A tryptophan on a helix near the C-terminus marks the site that this antibody Fv covers on its target, a GIY-YIG nuclease family protein from Pelagerythrobacter marinus. The site also takes in charged helical residues, a neighbouring strand and the C-terminal tail. All structures and effects on binding described here are computed by a predictive model, and none is measured in a laboratory.

Target sequence: MSVYFMTCRSLGQVKIGHSCNPQRRLETLQSGCPMPLVIEATMRGGRAQEMALHSRFAAHRRQGEWFELTPEIDALITERRRAQNDKWFKRQGLVSELEKAA

Starting Fv: VH: EVQLQQSGAELVRPGSSVKISCKGSGYTFTDYTMNWVKQRPGQGLEWIGQIIPANSYTNYNGKFKGKATLTADKSSSTAYMQLSSLTSEDSAVYFCASSGYFGNIAMPFWGQGTSVTVSS VL: DIVLTQSPASLTVSLGQRATISCRASESLSKYNYNDLHWYQQKPGQPPKLLIYRASILLSGIPARFSGSGSRTDFTLTINPVEADDVATYYCQQDLSYRYTFGGGTKLEIK

This is the structural model for those sequences.
Amino acid sequence: MSVYFMTCRSLGQVKIGHSCNPQRRLETLQSGCPMPLVIEATMRGGRAQEMALHSRFAAHRRQGEWFELTPEIDALITERRRAQNDKWFKRQGLVSELEKAA
Amino acid sequence: EVQLQQSGAELVRPGSSVKISCKGSGYTFTDYTMNWVKQRPGQGLEWIGQIIPANSYTNYNGKFKGKATLTADKSSSTAYMQLSSLTSEDSAVYFCASSGYFGNIAMPFWGQGTSVTVSS
Amino acid sequence: DIVLTQSPASLTVSLGQRATISCRASESLSKYNYNDLHWYQQKPGQPPKLLIYRASILLSGIPARFSGSGSRTDFTLTINPVEADDVATYYCQQDLSYRYTFGGGTKLEIK
């Protein structure tokens, strides 16, 4: 179960949800949305983690599970994306150890 | 072993279009982002854009909007770049390069390059 | 777009000496404790080869005489000692923004 950050950069918005299959969720949502959607990051967690993030960013909510893509939310997405990319490099055998930036 | 195999050299006339391919193997094609990079003879590297094969999301360098069109065929693990309205400025070697999860543009895997020559 | 300015454009060194290549970014690449700068080597007739990930992380299989350092706007690739196999053009590349850019390149030659 993963929490996902699905962005619509053209509208400056992000959906924060959870799914056992975020890619399938993206495909379903994309079929109803004329603007490109992208999952930019995920993190471990389910409904509890999702609700915590919704509460944290409540002041920036637009509609339902969609939020303004503020600098704070973009920072969280960026941190998660980089952590996932580091993990991918290690998994591919491209680096043996990765140092997390402080 | 990850391999990116590009289609062969193209000799084309001004004003025409060309479509070059990049077939990936040794990895799950839909888990990667495919990038395209231009290099004119004796010149540096220029990023054209990227495609996420899983949903065909594209992100272009604005200089190449209207010039380049990126597509992907998940069933054949092949990415394509079409260049339109060709001029001599489009004569270059074009590389595909795969990177990991979206937004990771460090590109550890590169194709061999496809030479496109536009001559009158 | 983030402009990456490499210097020098061309560098000639003797075998066994130190080569230092600079990359300066038009804005900080050190957002959220990550350095979003990478280094590539390209030999004639070959595709670029990734050497260094996130400014300082050496890829597996790259000789230890290559190293990277720097932060924010100023980054350095160092080759020490320079060997004949290092004759190539070196590029920095950033991925801080979704509009990815390369530096102009630095050609390394041996005296």
């Amino acid at each position: 179960m993963s929490v996902y950050f699905m962005t619509c950069r053209s509208l400056g918005q992000v959906k924060i949800g959870h799914s056992c299959n975020p890619q399938r969720r993206l495909e379903t949502l994309q079929s109803g949305c004329p603007m490109p959607l992208v999952i930019e990051a995920t993190m471990r967690g389910g409904r509890a983690q999702e609700m915590a993030l919704h509460s944290r960013f409540a002041a920036h909510r637009r509609q339902g599970e969609w939020f303004e893509l503020t600098p704070e939310i973009d920072a969280l997405i960026t941190e998660r994306r980089r952590a996932q990319n580091d993990k991918w490099f290690k998994r591919q055998g491209l680096v043996s150890e990765l140092e997390k930036a402080a | 072993e990850v391999q990116l195999q590009q289609s062969g050299a193209e000799l084309v006339r001004p004003g025409s279009s060309v479509k070059i391919s990049c077939k990936g193997s040794g990895y799950t094609f839909t888990d990667y982002t495919m990038n395209w990079v231009k290099q004119r003879p004796g010149q540096g590297l220029e990023w054209i854009g990227q495609i996420i094969p899983a949903n065909s999301y594209t992100n272009y360098n604005g200089k190449f909007k209207g010039k380049a069109t990126l597509t992907a065929d998940k069933s054949s693990s092949t990415a394509y770049m079409q260049l339109s309205s060709l001029t001599s400025e489009d004569s270059a070697v074009y590389f595909c390069a795969s990177s990991g999860y979206f937004g990771n543009i460090a590109m550890p895997f590169w194709g061999q390059g496809t030479s496109v020559t536009v001559s009158s | 777009d983030i402009v990456l300015t490499q210097s020098p454009a061309s560098l000639t060194v003797s075998l066994g000496q130190r080569a230092t290549i600079s990359c300066r970014a038009s804005e900080s690449l050190s957002k959220y404790n990550y350095n979003d700068l990478h280094w590539y080597q390209q030999k004639p007739g070959q595709p670029p080869k990734l050497l260094i990930y996130r400014a300082s992380i050496l890829l597996s299989g790259i000789p230890a005489r290559f190293s990277g350092s720097g932060s924010r706007t100023d980054f350095t690739l160092t080759i020490n000692p320079v060997e004949a196999d290092d004759v190539a053009t070196y590029y920095c590349q950033q991925d801080l923004s979704y509009r990815y850019t390369f530096g102009g390149g630095t050609k390394l030659e041996i005296k």

Numbering is sequential along each chain and follows no antibody scheme. Binder residues carry the label VH or VL, and unlabelled residues belong to the target. Each step is compared with the parent sequence, the best design up to that point.

Step 1 puts threonine in place of VH Tyr32 and valine in place of VL Leu59, and predicted affinity is higher. In CDR-H1, the threonine still rests against Trp88 but lacks the tyrosine's hydrogen bond to Gln92. In CDR-L2, the valine leaves Val95 and only grazes Leu94. These losses do not explain the gain, which may come from new contacts elsewhere, such as VH Phe109 with Gln92. Both mutations enter the parent sequence.

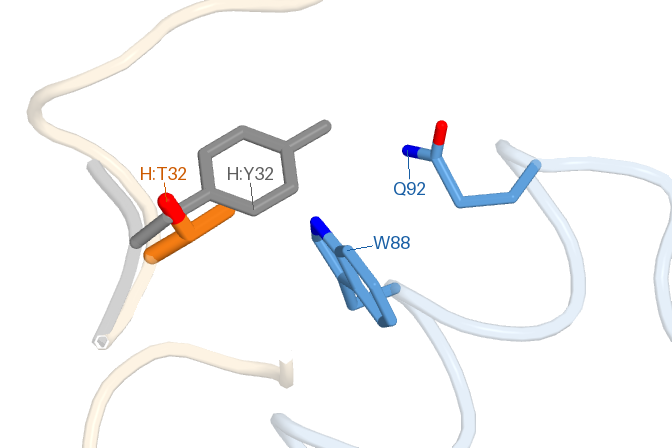
Threonine in place of VH Tyr32 near Trp88 and Gln92, with the old side chain gray, the new one orange and target residues blue. The close-ups each come from a single predicted structure, whose polar contacts are dashed; the discussion ignores those that don't recur across predictions.

Step 2, aspartate in place of VH Phe102 with glutamine in place of VL Arg54, is predicted to be strongly damaging. The CDR-H3 phenylalanine lies on strand residues Val38 and Glu40, whereas the aspartate pairs with Arg81 and hydrogen bonds to Asn85. The neutral glutamine in CDR-L2 loses the salt bridge to Asp86. The new polar contacts apparently cannot repay these losses.

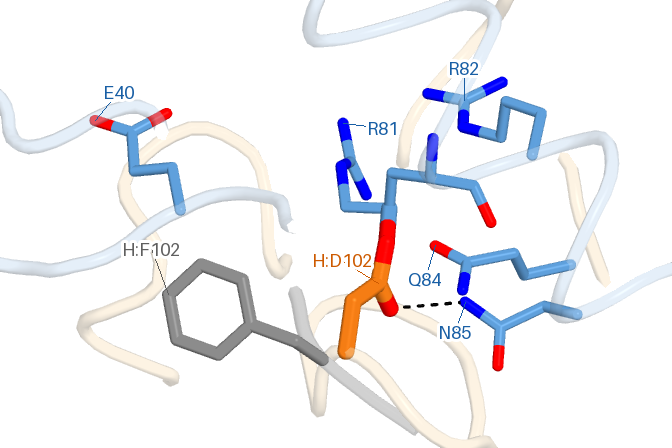
Aspartate in place of VH Phe102 near Glu40, Arg81 and Asn85, with the old binder overlaid on the new pose.

Step 3 combines leucine in place of VH Phe109 with tyrosines in place of VL Asp36 and VL Arg54. Predicted affinity is much lower. In the parent sequence, the phenylalanine touches Trp88, Gln92 and Leu94, while the aspartate and arginine form salt bridges with Arg82 and Asp86, respectively. The variant cannot be placed reliably on the target, so its contacts are unknown.

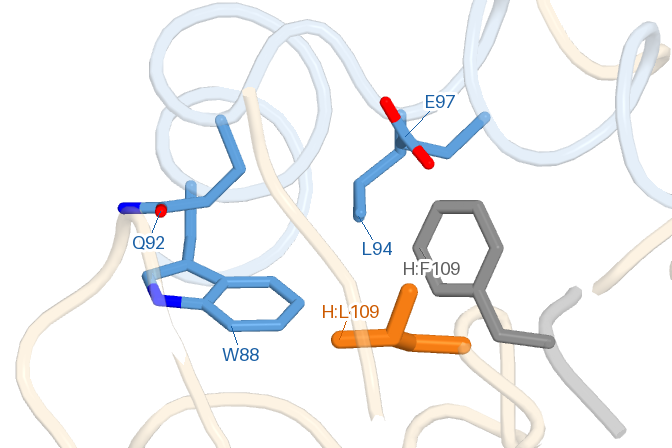
Leucine in place of VH Phe109, with Trp88, Gln92 and Leu94.

Step 4 introduces phenylalanine in place of VH Tyr101, serine in place of VH Phe102 and alanine in place of VL Asp95, a set predicted to be severely damaging. Without its hydroxyl, VH residue 101 lies against Gln23 and Ile39 but no longer hydrogen bonds to Gln23. The serine trades packing on the strand for a bond to the Ile39 backbone, and the CDR-L3 alanine loses a faint contact with Arg82. Loss of the ring over the strand is one plausible cause.

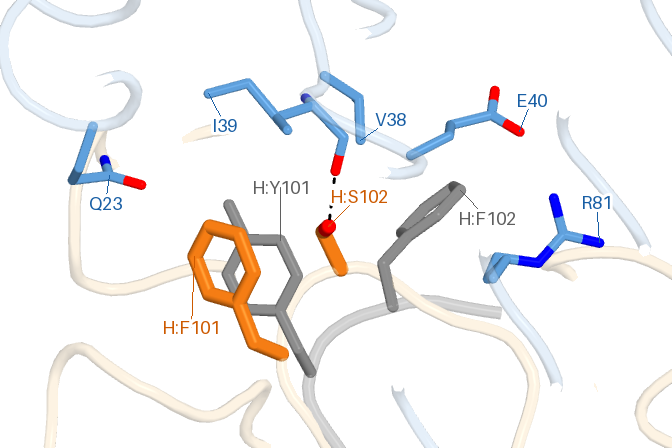
Phenylalanine in place of VH Tyr101 and serine in place of VH Phe102, with Gln23, Val38, Ile39 and Glu40.

In step 5, tyrosine in place of VH Phe109 and glutamate in place of VL Asn33 are predicted to be tolerated. The tyrosine keeps the ring's contacts with Trp88, Gln92 and Leu94 and adds a hydrogen bond to Gln92. The CDR-L1 glutamate, like the asparagine, merely brushes the target's C-terminus. With no clear gain, the parent sequence stays.

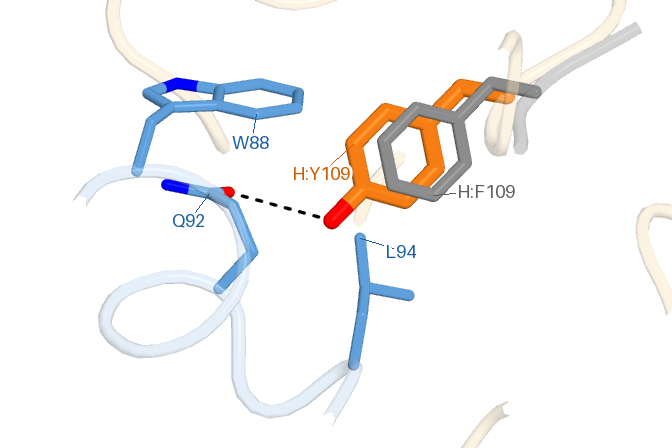
Tyrosine in place of VH Phe109, with Trp88, Gln92 and Leu94.

Step 6 tests arginine in place of VH Tyr57 and tyrosine in place of VH Phe102, and predicted affinity is far lower. The CDR-H2 arginine keeps Val38 and reaches Leu26 but gives up Pro36 and Leu37, nonpolar residues that probably suit a ring better. The new tyrosine shifts from Val38 toward Ile39 and Gln84, and VL Tyr98 loses its hold on Arg9.

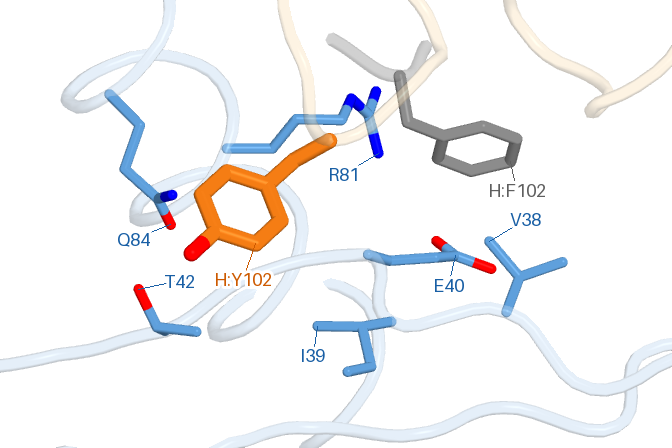
Tyrosine in place of VH Phe102, with Val38, Ile39, Glu40 and Gln84.

Step 7 puts arginine in place of VH Gly103 and threonine in place of VH Ile105, a pair predicted to be advantageous. Where the glycine hardly reaches the target, the arginine forms a salt bridge with Glu40, and its backbone hydrogen bonds to Arg81 and Asn85. The threonine meets Asn85, whereas the isoleucine has no stable partner. These CDR-H3 gains seem to outweigh the arginine's proximity to the like-charged Arg9, and both mutations are kept.

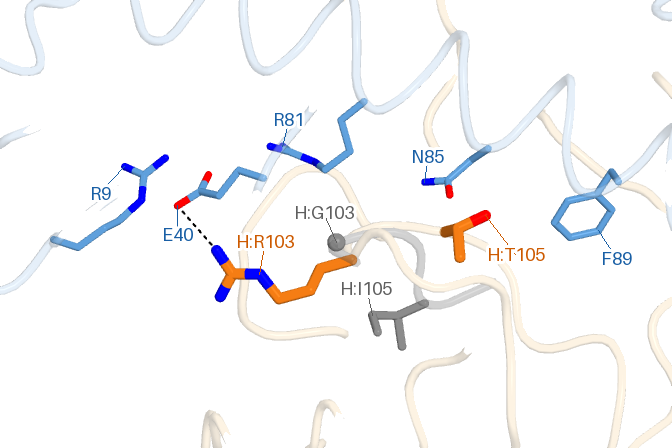
Arginine in place of VH Gly103 and threonine in place of VH Ile105, with Arg9, Glu40, Arg81 and Asn85.

Step 8 brings threonine in place of VH Asn55, isoleucine in place of VH Tyr57 and leucine in place of VH Phe102. Predicted affinity is much lower. The CDR-H2 positions let go of Leu26, Pro36 and Val38. The phenylalanine by now contacts Glu40, Ala41, Arg81 and Gln84, of which leucine retains only Arg81, suggesting that it cannot span strand and helix.

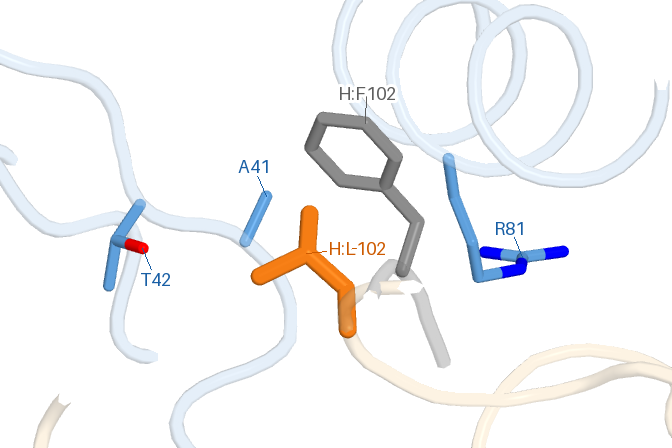
Leucine in place of VH Phe102 near Ala41, Thr42 and Arg81, with the old binder overlaid on the new pose.

In step 9, serine in place of VH Phe102 and arginine in place of VL Tyr32 are predicted to be strongly damaging. The serine also keeps only Arg81, and the adjacent VH Arg103 loses its backbone hydrogen bonds. In CDR-L1, the tyrosine lies on Ala75 and Thr78, while the arginine finds no lasting contact. Both chains thus give up aromatic packing, which probably explains the result.

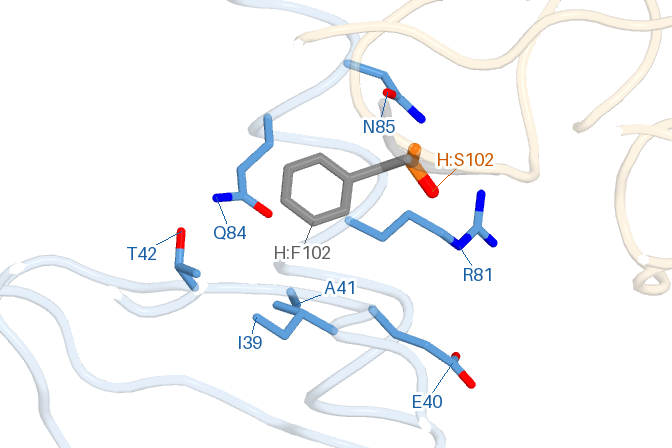
Serine in place of VH Phe102, with Glu40, Ala41, Arg81 and Gln84.

Step 10 sets lysines in place of VH Tyr57 and VL Asp36 and arginine in place of VH Asn104, and predicted affinity is lower. Neither lysine engages the target, so the packing on Pro36 and Val38 and the salt bridge to Arg82 disappear. The arginine brings a positive charge close to Arg81, where the asparagine sits in the parent sequence. Added positive charge seems ill suited to this basic stretch of helix.

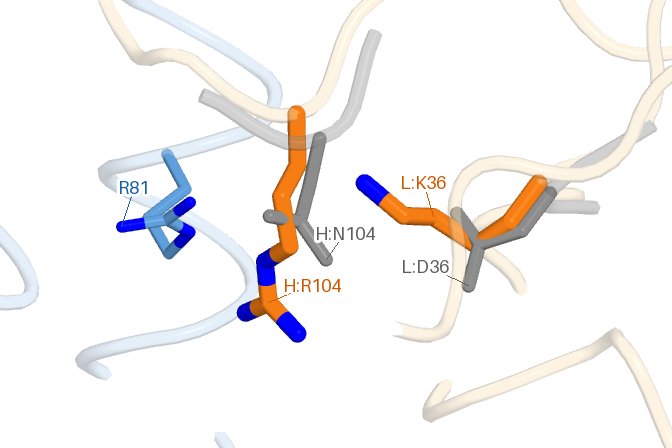
Arginine in place of VH Asn104 and lysine in place of VL Asp36, with Arg81 and the old binder overlaid on the new pose.

Step 11, tyrosine in place of VH Ile52 with leucine in place of VL Val59, is predicted to be damaging. The CDR-H2 tyrosine swaps a marginal contact with Val38 for one with Gln23, and the restored leucine packs more fully, against Leu94 and Val95. The cost may lie in CDR-H3, where VH Tyr101 loses its bond to Gln23 and VH Phe102 leaves Ala41 and Gln84.

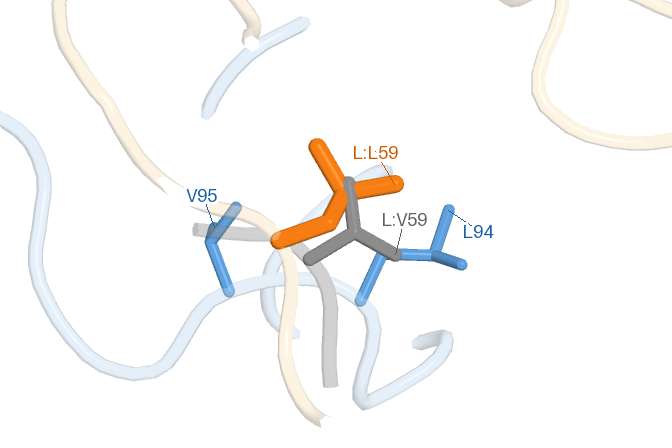
Leucine in place of VL Val59, with Leu94 and Val95.

With tyrosine in place of VH Ser99 and phenylalanine in place of VH Ala106 in step 12, predicted affinity is far lower. The tyrosine meets Asn85 instead of skimming Trp88, and the phenylalanine touches Phe89 just as alanine does. The extra bulk may displace CDR-H3, since VH Tyr101 and VH Arg103 both lose hydrogen bonds.

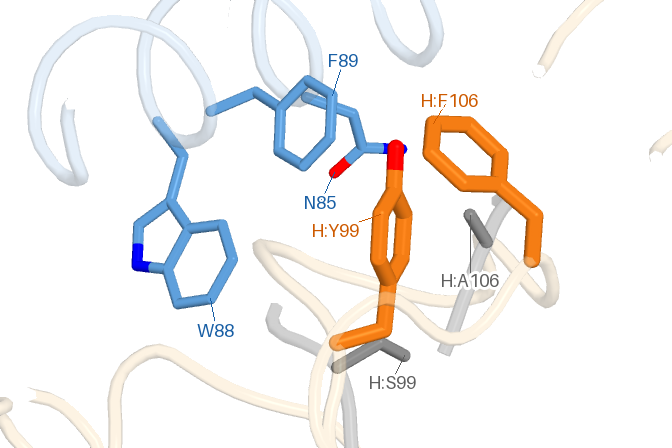
Tyrosine in place of VH Ser99 and phenylalanine in place of VH Ala106, with Asn85, Trp88 and Phe89.

Step 13 introduces valine in place of VH Asn55, isoleucine in place of VH Phe102 and glutamine in place of VH Arg103, together predicted to be severely damaging. The valine moves from Leu26 to Gln23 and Glu27. The isoleucine holds Arg81 and Gln84 but not Glu40 or Ala41, and glutamine cannot form the salt bridge to Glu40. CDR-H3 appears to lose much of its grip on the strand.

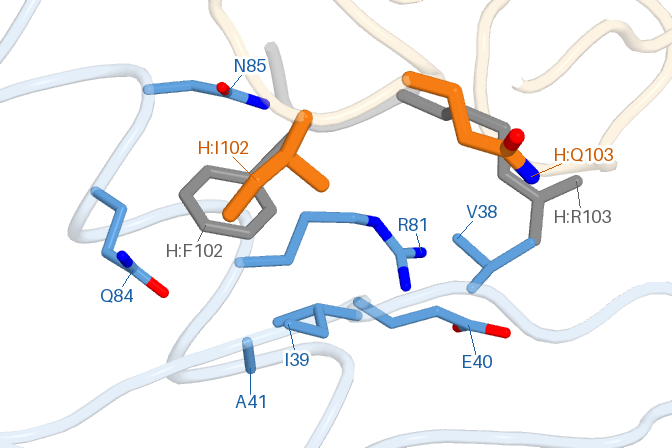
Isoleucine in place of VH Phe102 and glutamine in place of VH Arg103, with Glu40, Ala41, Arg81 and Gln84.

Step 14 puts glutamates in place of VH Thr105 and VL Ser60 and leucine in place of VH Ala106. Predicted affinity is much lower. The local contacts do not explain this: the VH glutamate adds a salt bridge to Arg81, the VL glutamate adds hydrogen bonds to Ser96, and the leucine stays on Phe89. The penalty may instead reflect VH Arg103 parting from Glu40.

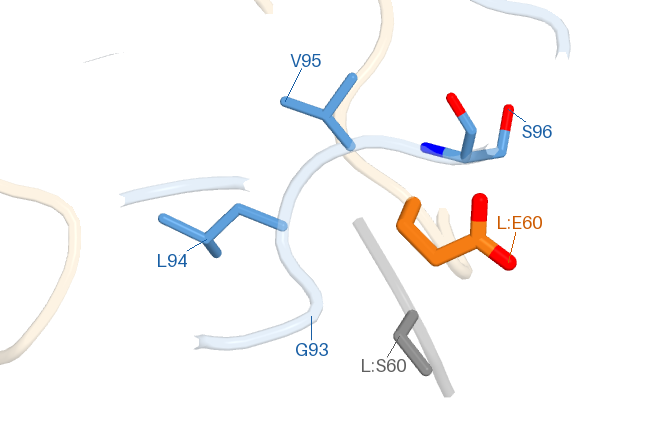
Glutamate in place of VL Ser60, with Leu94, Val95 and Ser96.

In step 15, serine in place of VH Phe109 and isoleucine in place of VL Leu96 are predicted to be damaging. The small, polar serine abandons Trp88 and Leu94, while either CDR-L3 side chain only grazes Arg82. Lost hydrophobic packing is the likelier cause.

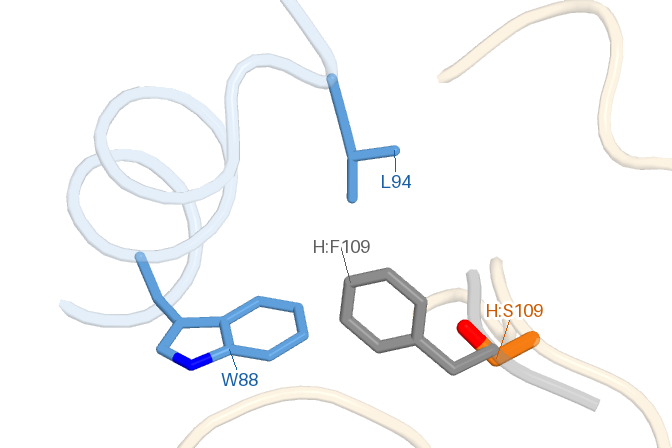
Serine in place of VH Phe109, with Trp88 and Leu94.

Step 16 tests tryptophan in place of VH Tyr57 and glycine in place of VH Phe102, and predicted affinity is lower. Despite its size, the tryptophan keeps Val38 but misses Pro36. Glycine has no side chain to lay across strand and helix, and it retains none of the phenylalanine's contacts.

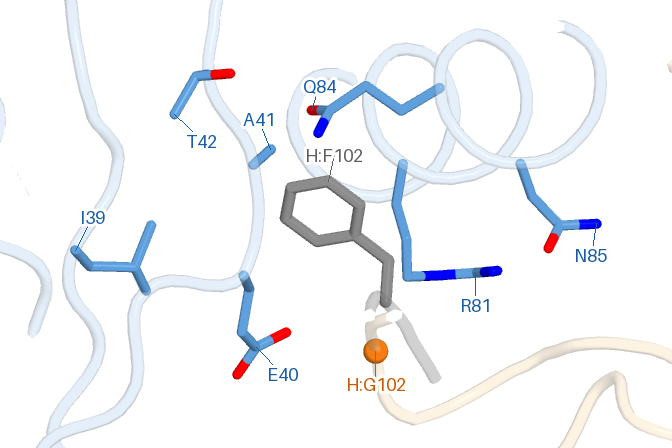
Glycine in place of VH Phe102, with Glu40, Ala41, Arg81 and Gln84.

Step 17 combines glutamine in place of VH Thr32, alanine in place of VH Ser99 and glycine in place of VH Asn104, and is predicted to be advantageous. Glutamine and alanine both settle against Trp88, which their predecessors scarcely reach. The glycine replaces packing on Arg81 with a backbone hydrogen bond to it. A closer fit around the indole and a more pliable loop may both contribute, and all three mutations join the parent sequence.

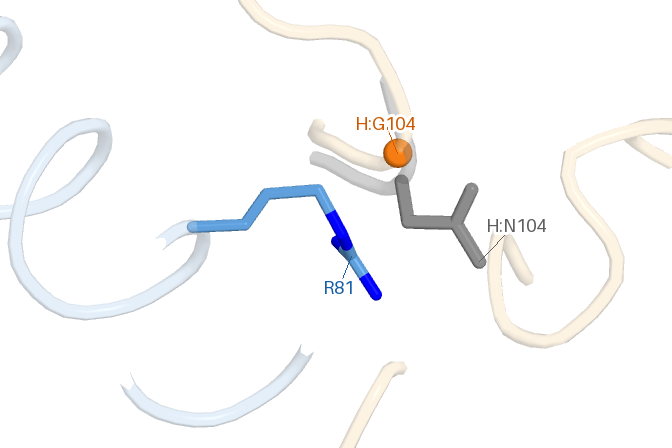
Glycine in place of VH Asn104, with Arg81.

Step 18 puts tyrosine in place of VH Ile52 and serine in place of VH Gly100. Predicted affinity is lower. Both positions gain contacts, the tyrosine with Val38 and the serine with Asn85 and Trp88. However, VH Asn55 leaves Leu26, VH Tyr57 leaves Leu37 and VH Ala99 leaves Trp88, so the larger side chains may unseat their neighbours.

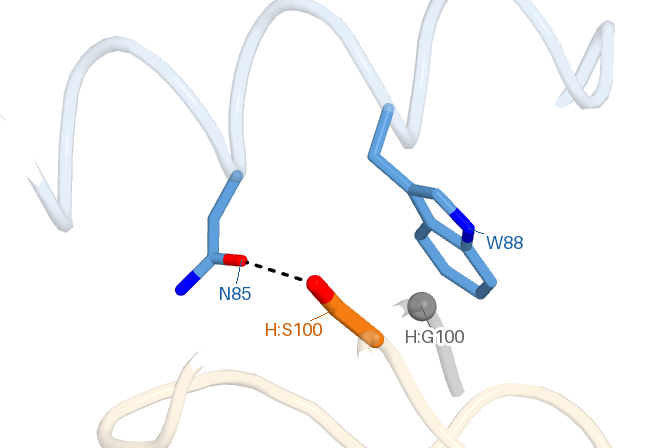
Serine in place of VH Gly100, with Asn85 and Trp88.

The best design is that of step 17, with a confidently modelled interface and a predicted affinity much higher than at the start. Its new residues are VH Gln32, VH Ala99, VH Arg103, VH Gly104, VH Thr105 and VL Val59.

Final Fv: VH: EVQLQQSGAELVRPGSSVKISCKGSGYTFTDQTMNWVKQRPGQGLEWIGQIIPANSYTNYNGKFKGKATLTADKSSSTAYMQLSSLTSEDSAVYFCASAGYFRGTAMPFWGQGTSVTVSS VL: DIVLTQSPASLTVSLGQRATISCRASESLSKYNYNDLHWYQQKPGQPPKLLIYRASILVSGIPARFSGSGSRTDFTLTINPVEADDVATYYCQQDLSYRYTFGGGTKLEIK

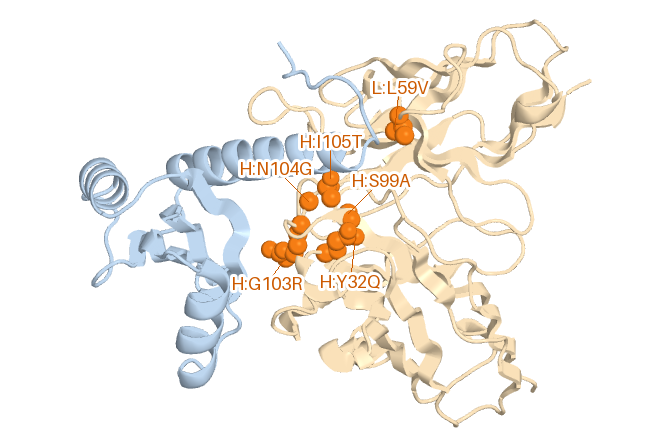
The final complex, with the target pale blue, the binder pale orange and side chains that differ from the start as orange spheres.

Because every step changes several residues, preferences at single positions remain inferences. The predictions favor close packing on Trp88, Phe89 and Leu94, supplied by VH Pro108 and an aromatic ring at VH 109, with VH Gln32 and a small VH Ala99 beside the tryptophan. They favor phenylalanine at VH 102 between strand and helix, since every variant that replaces it has lower predicted affinity, even with tyrosine. VH Tyr57 covers Pro36 to Val38, and VL Tyr32 covers Ala75 and Thr78.

The predictions also favor locally matched charges: VH Arg103 against Glu40, VL Asp36 against Arg82 and VL Arg54 against Asp86. They disfavor positive side chains at VH 104 and VL 36, as well as added bulk at VH 52, VH 99, VH 100 and VH 106. New contacts are not expected to help when they come at the expense of these aromatic anchors and charge pairs.